Designing a minibinder against a putative pterin-4-alpha-carbinolamine dehydratase

A helical surface that mixes charged and nonpolar side chains poses a double chemical problem. A binder must cover the nonpolar groups while offering partners to the charges it draws away from water. The site considered here, on a putative pterin-4-alpha-carbinolamine dehydratase from Paenibacillaceae, was such a surface, with arginines and glutamates lying beside aromatic rings.

Target sequence: MAKVEKLPKAVVDEALSGLEGWAREDEQWLCCTYKLASFKDAIAFVQRVAVIAEEMDHHPSISIDYKKVILRLSTHDAGGLTELDLHAARRYNESAAYFLTG

Starting sequence of the 89-residue minibinder: MSRLERIRRVKSRVMARLRRAVDDPEELEEFERVAREGLRLIRDPKRRRKLERAIRDLRDPDERRDALLNVVAELSELEWREELRLRAQ

The two are predicted to dock like this:
Amino acid sequence: MAKVEKLPKAVVDEALSGLEGWAREDEQWLCCTYKLASFKDAIAFVQRVAVIAEEMDHHPSISIDYKKVILRLSTHDAGGLTELDLHAARRYNESAAYFLTG
Amino acid sequence: MSRLERIRRVKSRVMARLRRAVDDPEELEEFERVAREGLRLIRDPKRRRKLERAIRDLRDPDERRDALLNVVAELSELEWREELRLRAQ
């Protein structure tokens, strides 16, 4: 995989327009909250998050508050947000589509 | 149609059937057929075998949810790798 570098703010902001639910929490973090139909669905979704994180070797902060799953993404080695964060966010939204109603 | 467009079309078609394929055998059959179109777009043998395993797991009801999501995941990775390749030109 090519070297991954910190992205300019404008590039991240452009990408966020296509990443429903994801927003900057600050200069170094993206955050998204997924509201699942049940606690069991929240846990099942987190299991999929874990599969993706291991596959990418890029792990989000994961918080579970009953039916809600809060994911936060950053690339510490780059000192901010990178293509890995944007791709991970996209993959998490794609997995969430299985668990979310329209 | 460019390679990236072909990848995106395959991904879009499996995504459109993702939830229905769980409970509708006809939708599952079509999901599998479209996913196999995706196999022909993967150049890396290791990733091709990974997608093929996910497709085979669709036949097991206990593995079906994970298999469906693994197919989507492999197509999303294929899309991203192609995007990166084109950007490096």
């Amino acid at each position: 995989m090519a070297k991954v570098e910190k992205l300019p703010k404008a590039v991240v902001d452009e990408a966020l327009s296509g990443l429903e639910g994801w927003a900057r929490e600050d200069e170094q973090w993206l955050c998204c909250t997924y509201k699942l139909a049940s606690f069991k669905d929240a846990i099942a979704f987190v299991q999929r998050v874990a599969v993706i994180a291991e596959e990418m070797d890029h792990h989000p902060s994961i918080s579970i508050d009953y039916k809600k799953v809060i994911l936060r993404l950053s690339t510490h080695d780059a000192g901010g947000l990178t293509e890995l964060d944007l791709h991970a966010a996209r993959r998490y939204n794609e997995s969430a589509a299985y668990f979310l109603t329209g | 149609m460019s390679r990236l467009e072909r990848i995106r079309r395959v991904k879009s078609r499996v995504m459109a059937r993702l939830r229905r394929a769980v409970d509708d055998p006809e939708e599952l059959e079509e999901f599998e057929r479209v996913a196999r179109e995706g196999l022909r777009l993967i150049r890396d043998p290791k990733r091709r075998r990974k997608l093929e395993r996910a497709i085979r797991d669709l036949r097991d009801p206990d593995e079906r949810r994970d298999a469906l999501l693994n197919v989507v995941a492999e197509l999303s990775e294929l899309e991203w790798r192609e995007e990166l390749r084109l950007r490096a030109q």

The structures and the changes in binding all came from computation, with nothing measured at the bench. The binder initially met the target mainly through its first and fourth helices. Each trial was made on, and compared with, the best design so far, called the baseline.

1. Binder serine 76, which hydrogen-bonded to target Glu94 from helix 4, was mutated to glutamine. The variant ranked far lower and was dropped. It could not be placed reliably on the target, perhaps because the longer side chain did not fit where a small hydroxyl had.

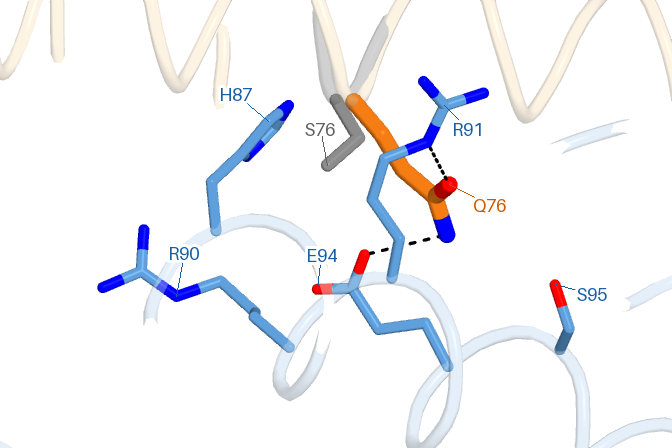
Serine 76 to glutamine near target His87, Arg90, Arg91, Glu94 and Ser95, with the old side chain gray, the new one orange and target residues blue. These views use one predicted model apiece and draw its polar contacts as dashes; the text counts only contacts that most of the models share.

2. The mutation of glutamate 74 to leucine removed a helix 4 charge that lay near the similarly charged target Glu55. It was predicted to be harmful, and the baseline stood. Leu74 found no lasting partner. Elsewhere, binder Lys50 lost its salt bridge to target Glu55, and binder Glu77 lost its hydrogen bond to target His87 and now lay near Glu55 itself. These shifts may have outweighed any relief from repulsion.

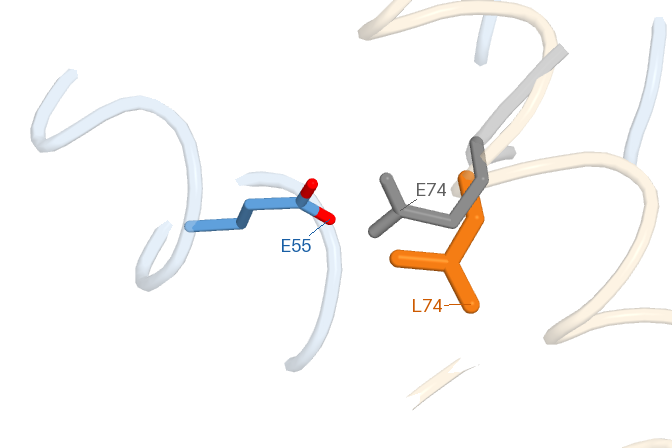
Glutamate 74 to leucine, beside target Glu55.

3. Arginine 65, which rested against target Tyr98 from helix 4, was changed to tyrosine. The result was expected to be a weaker binder and was set aside. The new ring touched target Arg48, Tyr98 and Phe99, a broader footprint that did not explain the decline.

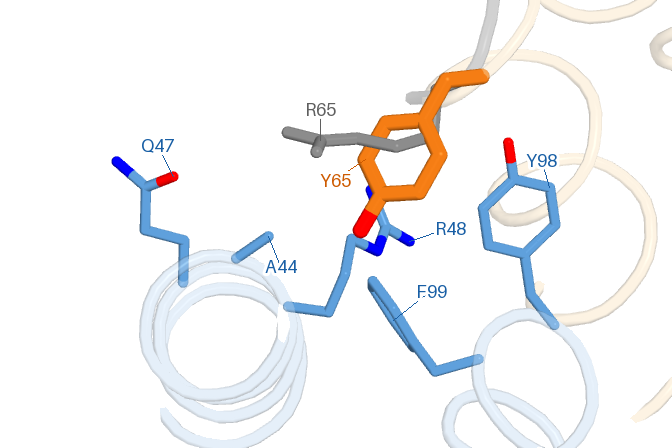
Arginine 65 to tyrosine, with target Ala44, Gln47, Arg48, Tyr98 and Phe99.

4. Asparagine 70 in helix 4, a hydrogen-bond partner of target Arg48, was mutated to leucine. The calculation strongly disfavored this, so asparagine stayed. Leu70 only grazed Arg48, and binder Leu69 lost contact with target Ser95. A nonpolar group beside the arginine's charge, together with disturbed packing next door, may have been responsible.

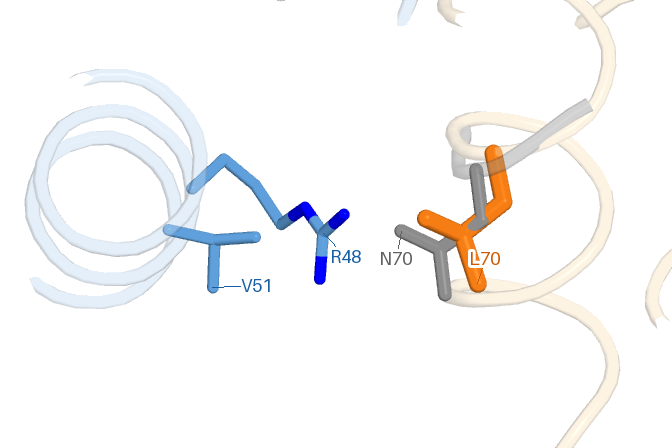
Asparagine 70 to leucine, with target Arg48 and Val51.

5. Farther along helix 4, tryptophan 80 was changed to leucine, replacing a ring that lay across target Met1, Glu83, Leu84 and His87. This design was expected to be a much weaker binder and was discarded. Leu80 reached only His87, suggesting that it was too small to stand in for the broad indole.

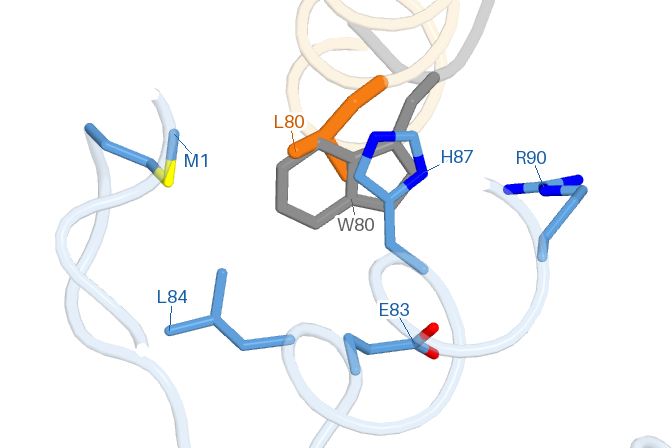
Tryptophan 80 to leucine, with target Met1, Glu83, Leu84, His87 and Arg90.

6. In helix 1, arginine 19 leaned on target Tyr98 and Thr101. Its mutation to methionine ranked far lower and was not kept. Met19 still touched Thr101 but no longer Tyr98. Arginine can lay its flat, charged tip against an aromatic ring, and methionine possibly offered no equivalent.

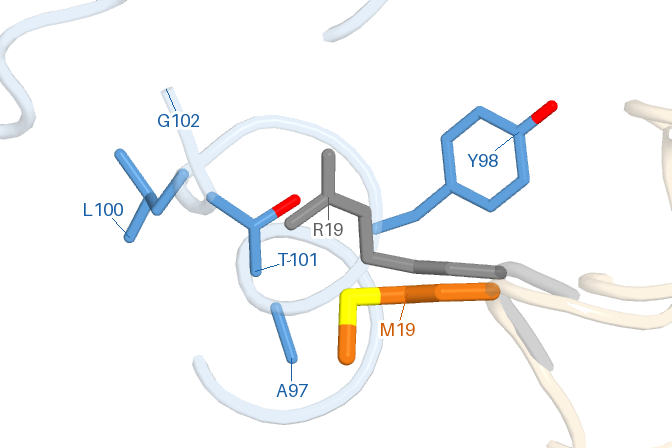
Arginine 19 to methionine, with target Ala97, Tyr98, Leu100, Thr101 and Gly102.

7. Two binder mutations were combined, leucine 18 to arginine in helix 1 and glutamate 83 to tyrosine in helix 4. The leucine had touched target Tyr98, and the glutamate had formed a salt bridge with target Arg90. The pair was predicted to be very harmful and was rejected. No dependable binding arrangement emerged. Placing a charge at a packed position and removing an ion pair were both plausible causes, but they could not be separated.

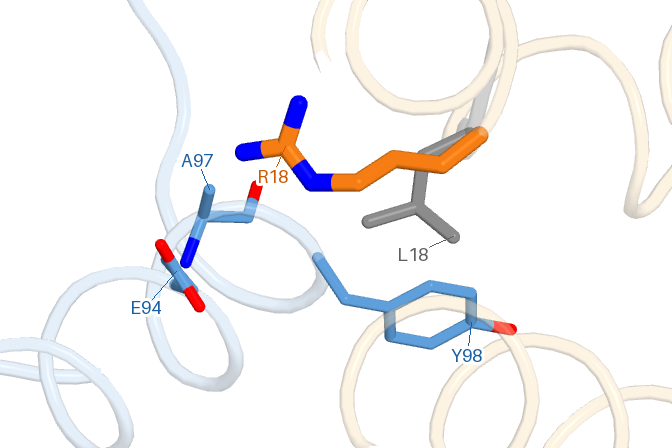
Leucine 18 to arginine, overlaid on the earlier design's pose, with target Glu94, Ala97 and Tyr98.

8. Lysine 11 to asparagine, in helix 1, was paired with asparagine 70 to tyrosine. Lys11 had made a salt bridge to target Glu94 while lying near the positive target Arg90, and Asn70 had hydrogen-bonded to target Arg48. The combination was heavily disfavored by the calculation, leaving the starting design as the baseline. The variant's position on the target was uncertain, and the loss of either polar contact could have contributed.

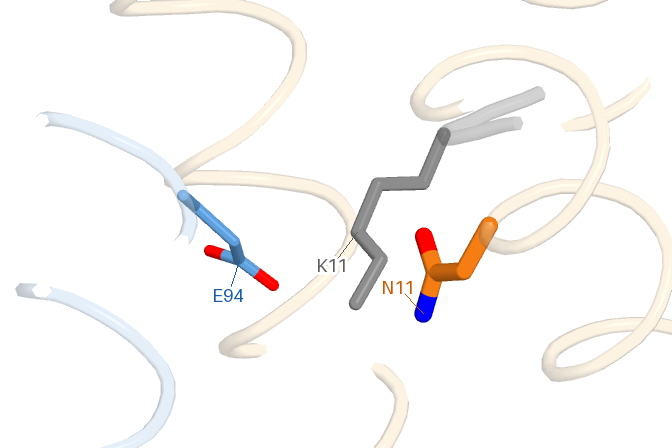
Lysine 11 to asparagine, beside target Glu94.

9. Leucine 69, nestled among target Arg48, Ser95 and Tyr98 from helix 4, was mutated to phenylalanine. The variant was expected to be a stronger binder and became the baseline. Phe69 kept those neighbors and also reached target Phe99, so the larger ring probably filled this aromatic patch better. Binder Glu77 gained packing against target His87, while binder Asn70 lost its hydrogen bond to Arg48, a bond that this design apparently did not need.

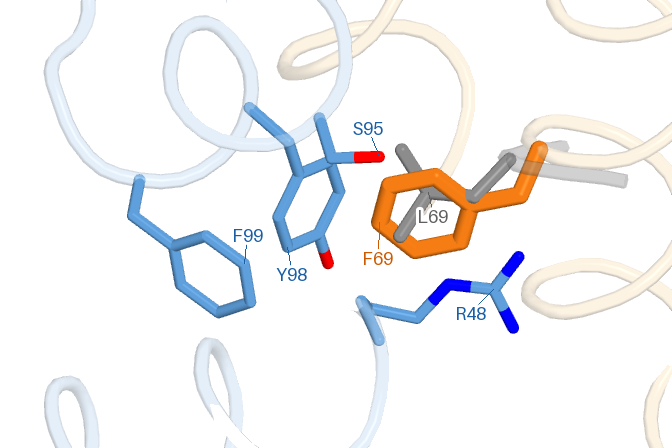
Leucine 69 to phenylalanine, with target Arg48, Ser95, Tyr98 and Phe99.

10. Methionine 15 in helix 1, which lay against target Glu94, was changed to glutamine. The mutation was predicted to be harmless but no improvement, and it was not adopted. Gln15 preserved the contact and added a hydrogen bond to the backbone of Glu94, which may only have repaid the cost of taking the amide out of water.

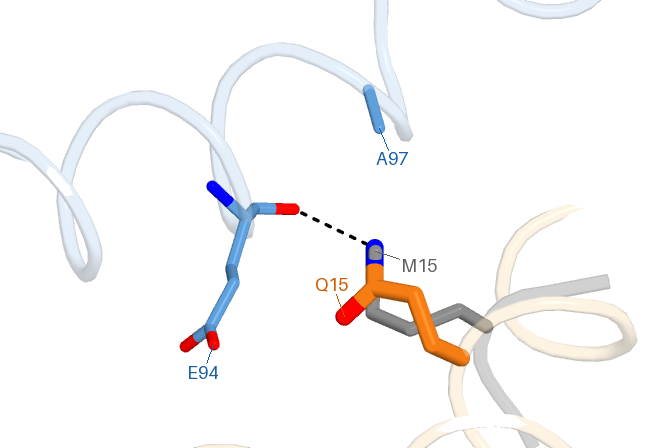
Methionine 15 to glutamine, with target Glu94 and Ala97.

11. The mutation of alanine 73 to glycine trimmed a helix 4 residue that just brushed target Arg91. The design ranked higher, and Gly73 was carried forward with Phe69. Contact with Arg91 remained marginal and gave no explanation. Glycine usually destabilizes a helix, but losing the methyl group conceivably let the two surfaces settle together more easily.

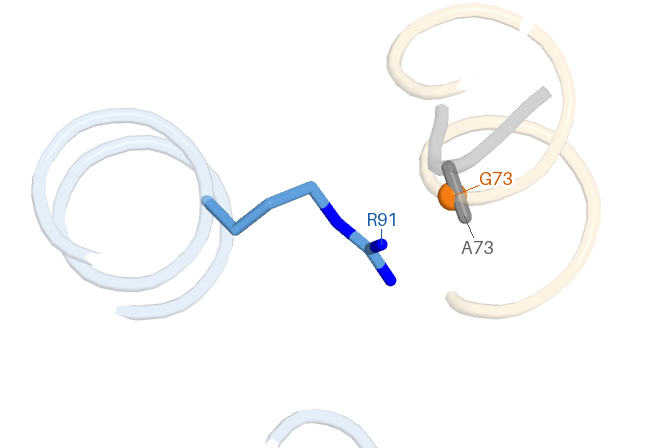
Alanine 73 to glycine, beside target Arg91.

12. Methionine 15 to glutamine was tried again on the new baseline, where the methionine still touched target Glu94. The variant ranked about level, and methionine was retained. The same backbone hydrogen bond appeared, again suggesting that an added polar contact need not bring a net gain.

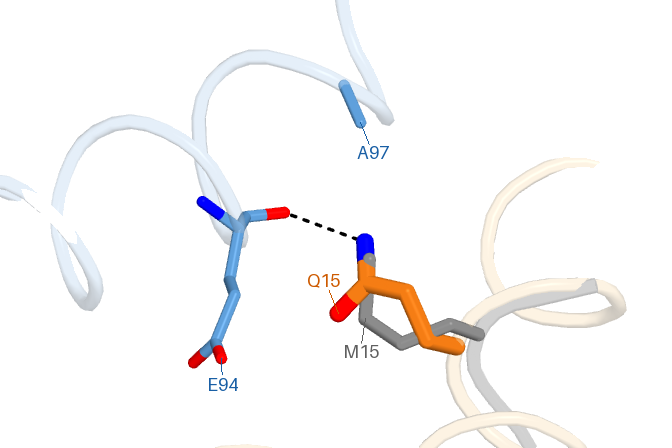
Methionine 15 to glutamine in trial 12, with target Glu94 and Ala97.

13. Arginine 65 to serine was combined with arginine 87 to histidine, toward opposite ends of helix 4. In this baseline Arg65 touched target Tyr98 and Phe99, and Arg87 formed a salt bridge with target Glu83. The calculation disfavored the pair, and neither was kept. Neither shorter side chain held a persistent contact with the target, so either loss might have accounted for the result.

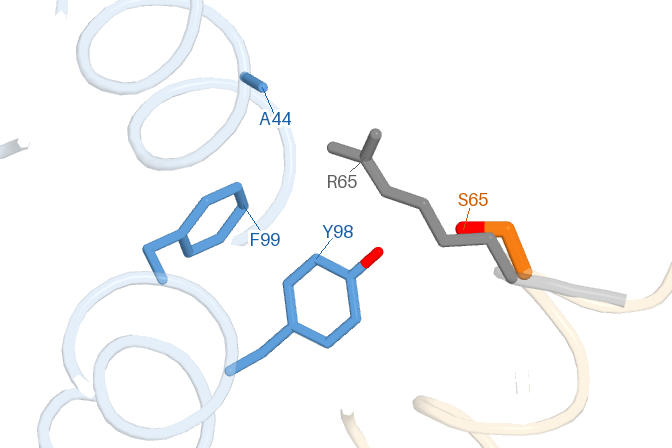
Arginine 65 to serine, with target Ala44, Tyr98 and Phe99.

14. Glutamate 27 to valine was introduced together with arginine 65 to valine. Glu27, in helix 2, had no regular target partner, whereas Arg65 lay against target Tyr98 and Phe99. Together the mutations were predicted to be helpful, and both entered the baseline. Val27 likewise had no partner and Val65 only skimmed Tyr98, so the contacts did not explain the gain. Neither mutation could be credited alone, although arginine at position 65 was evidently dispensable in this setting.

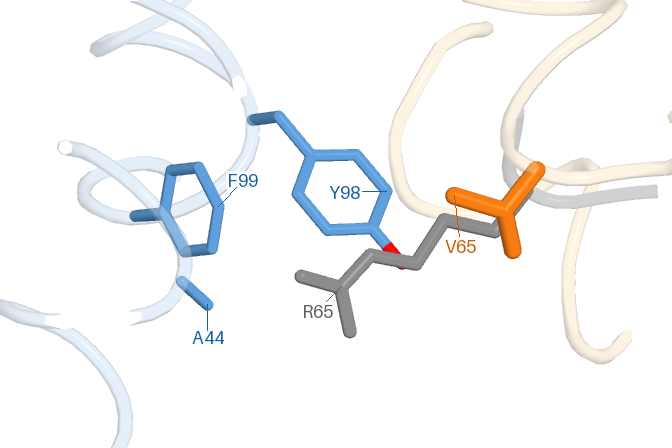
Arginine 65 to valine, with target Ala44, Tyr98 and Phe99.

15. Lysine 11 to alanine accompanied tryptophan 80 to phenylalanine. Lys11 had packed and paired its charge with target Glu94, close to target Arg90, while Trp80 had covered target Glu83 and His87. The variant ranked far lower and was abandoned. Ala11 no longer engaged the target, but Phe80 touched target Met1, Glu83, Leu84 and His87. The missing salt bridge was a plausible cause, though phenylalanine may also have been a poor substitute for the larger indole.

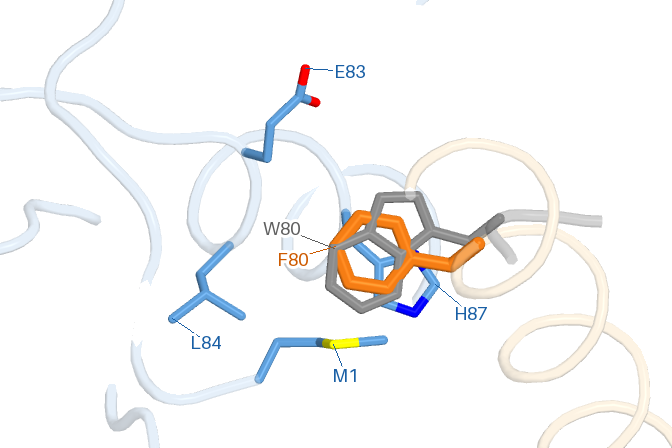
Tryptophan 80 to phenylalanine, with target Met1, Glu83, Leu84 and His87.

16. Valine 22 to tyrosine, at a helix 1 position touching target Tyr98, was joined with tryptophan 80 to serine, at the contact with target Glu83 and His87. A much weaker binder was expected, and the baseline held. Tyr22 scarcely met Tyr98, and Ser80 retained only His87. The result was consistent with a need for tryptophan at position 80, but the bulky tyrosine may have added to the penalty.

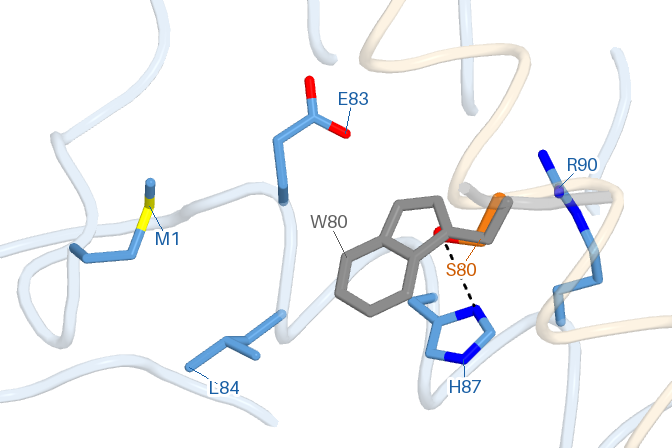
Tryptophan 80 to serine, with target Met1, Glu83, Leu84, His87 and Arg90.

17. Aspartate 66 in helix 4, which formed a salt bridge with target Arg48, was mutated to histidine. This was predicted to be harmful, so aspartate remained. His66 hydrogen-bonded to Arg48, but a mostly neutral ring probably complemented the arginine less well than a carboxylate did.

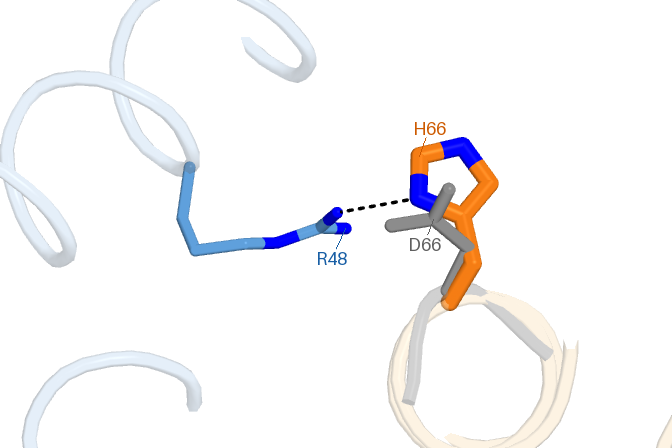
Aspartate 66 to histidine, beside target Arg48.

The best design was the baseline established in trial 14, carrying glutamate 27 to valine, arginine 65 to valine, leucine 69 to phenylalanine and alanine 73 to glycine. It ranked far higher than the starting design, and its interface was predicted with confidence.

Final sequence: MSRLERIRRVKSRVMARLRRAVDDPEVLEEFERVAREGLRLIRDPKRRRKLERAIRDLRDPDERVDALFNVVGELSELEWREELRLRAQ

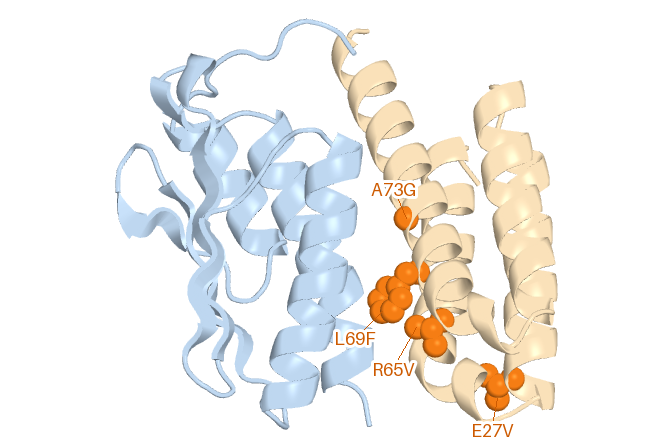
The whole final complex, with the target pale blue, the binder pale orange and the side chains that differ from the start as orange spheres.

Against this target, the predictions favored two aromatic anchors on the binder's fourth helix: phenylalanine at 69 against target Tyr98 and Phe99, and tryptophan at 80 over target Glu83 and His87. Between them they favored small residues, glycine at 73 and serine at 76, and they preferred asparagine at 70 and glutamate at 74 to leucine. From helix 1, binder Leu18, Arg19 and Val22 gathered around target Tyr98, while position 15 accepted methionine or glutamine. The valines at 27 and 65 were supported only as a pair.

The favored design also matched the target's charges, with binder Asp66, Glu77, Glu79 and Glu83 facing target Arg48, Arg91 and Arg90, and binder Lys11 and Arg87 facing target Glu94 and Glu83. Of these, only Asp66 was tested alone. The predictions argued against giving up such ion pairs, shrinking Trp80, lengthening Ser76 or making Arg19 nonpolar, and extra contacts alone did not guarantee a higher rank.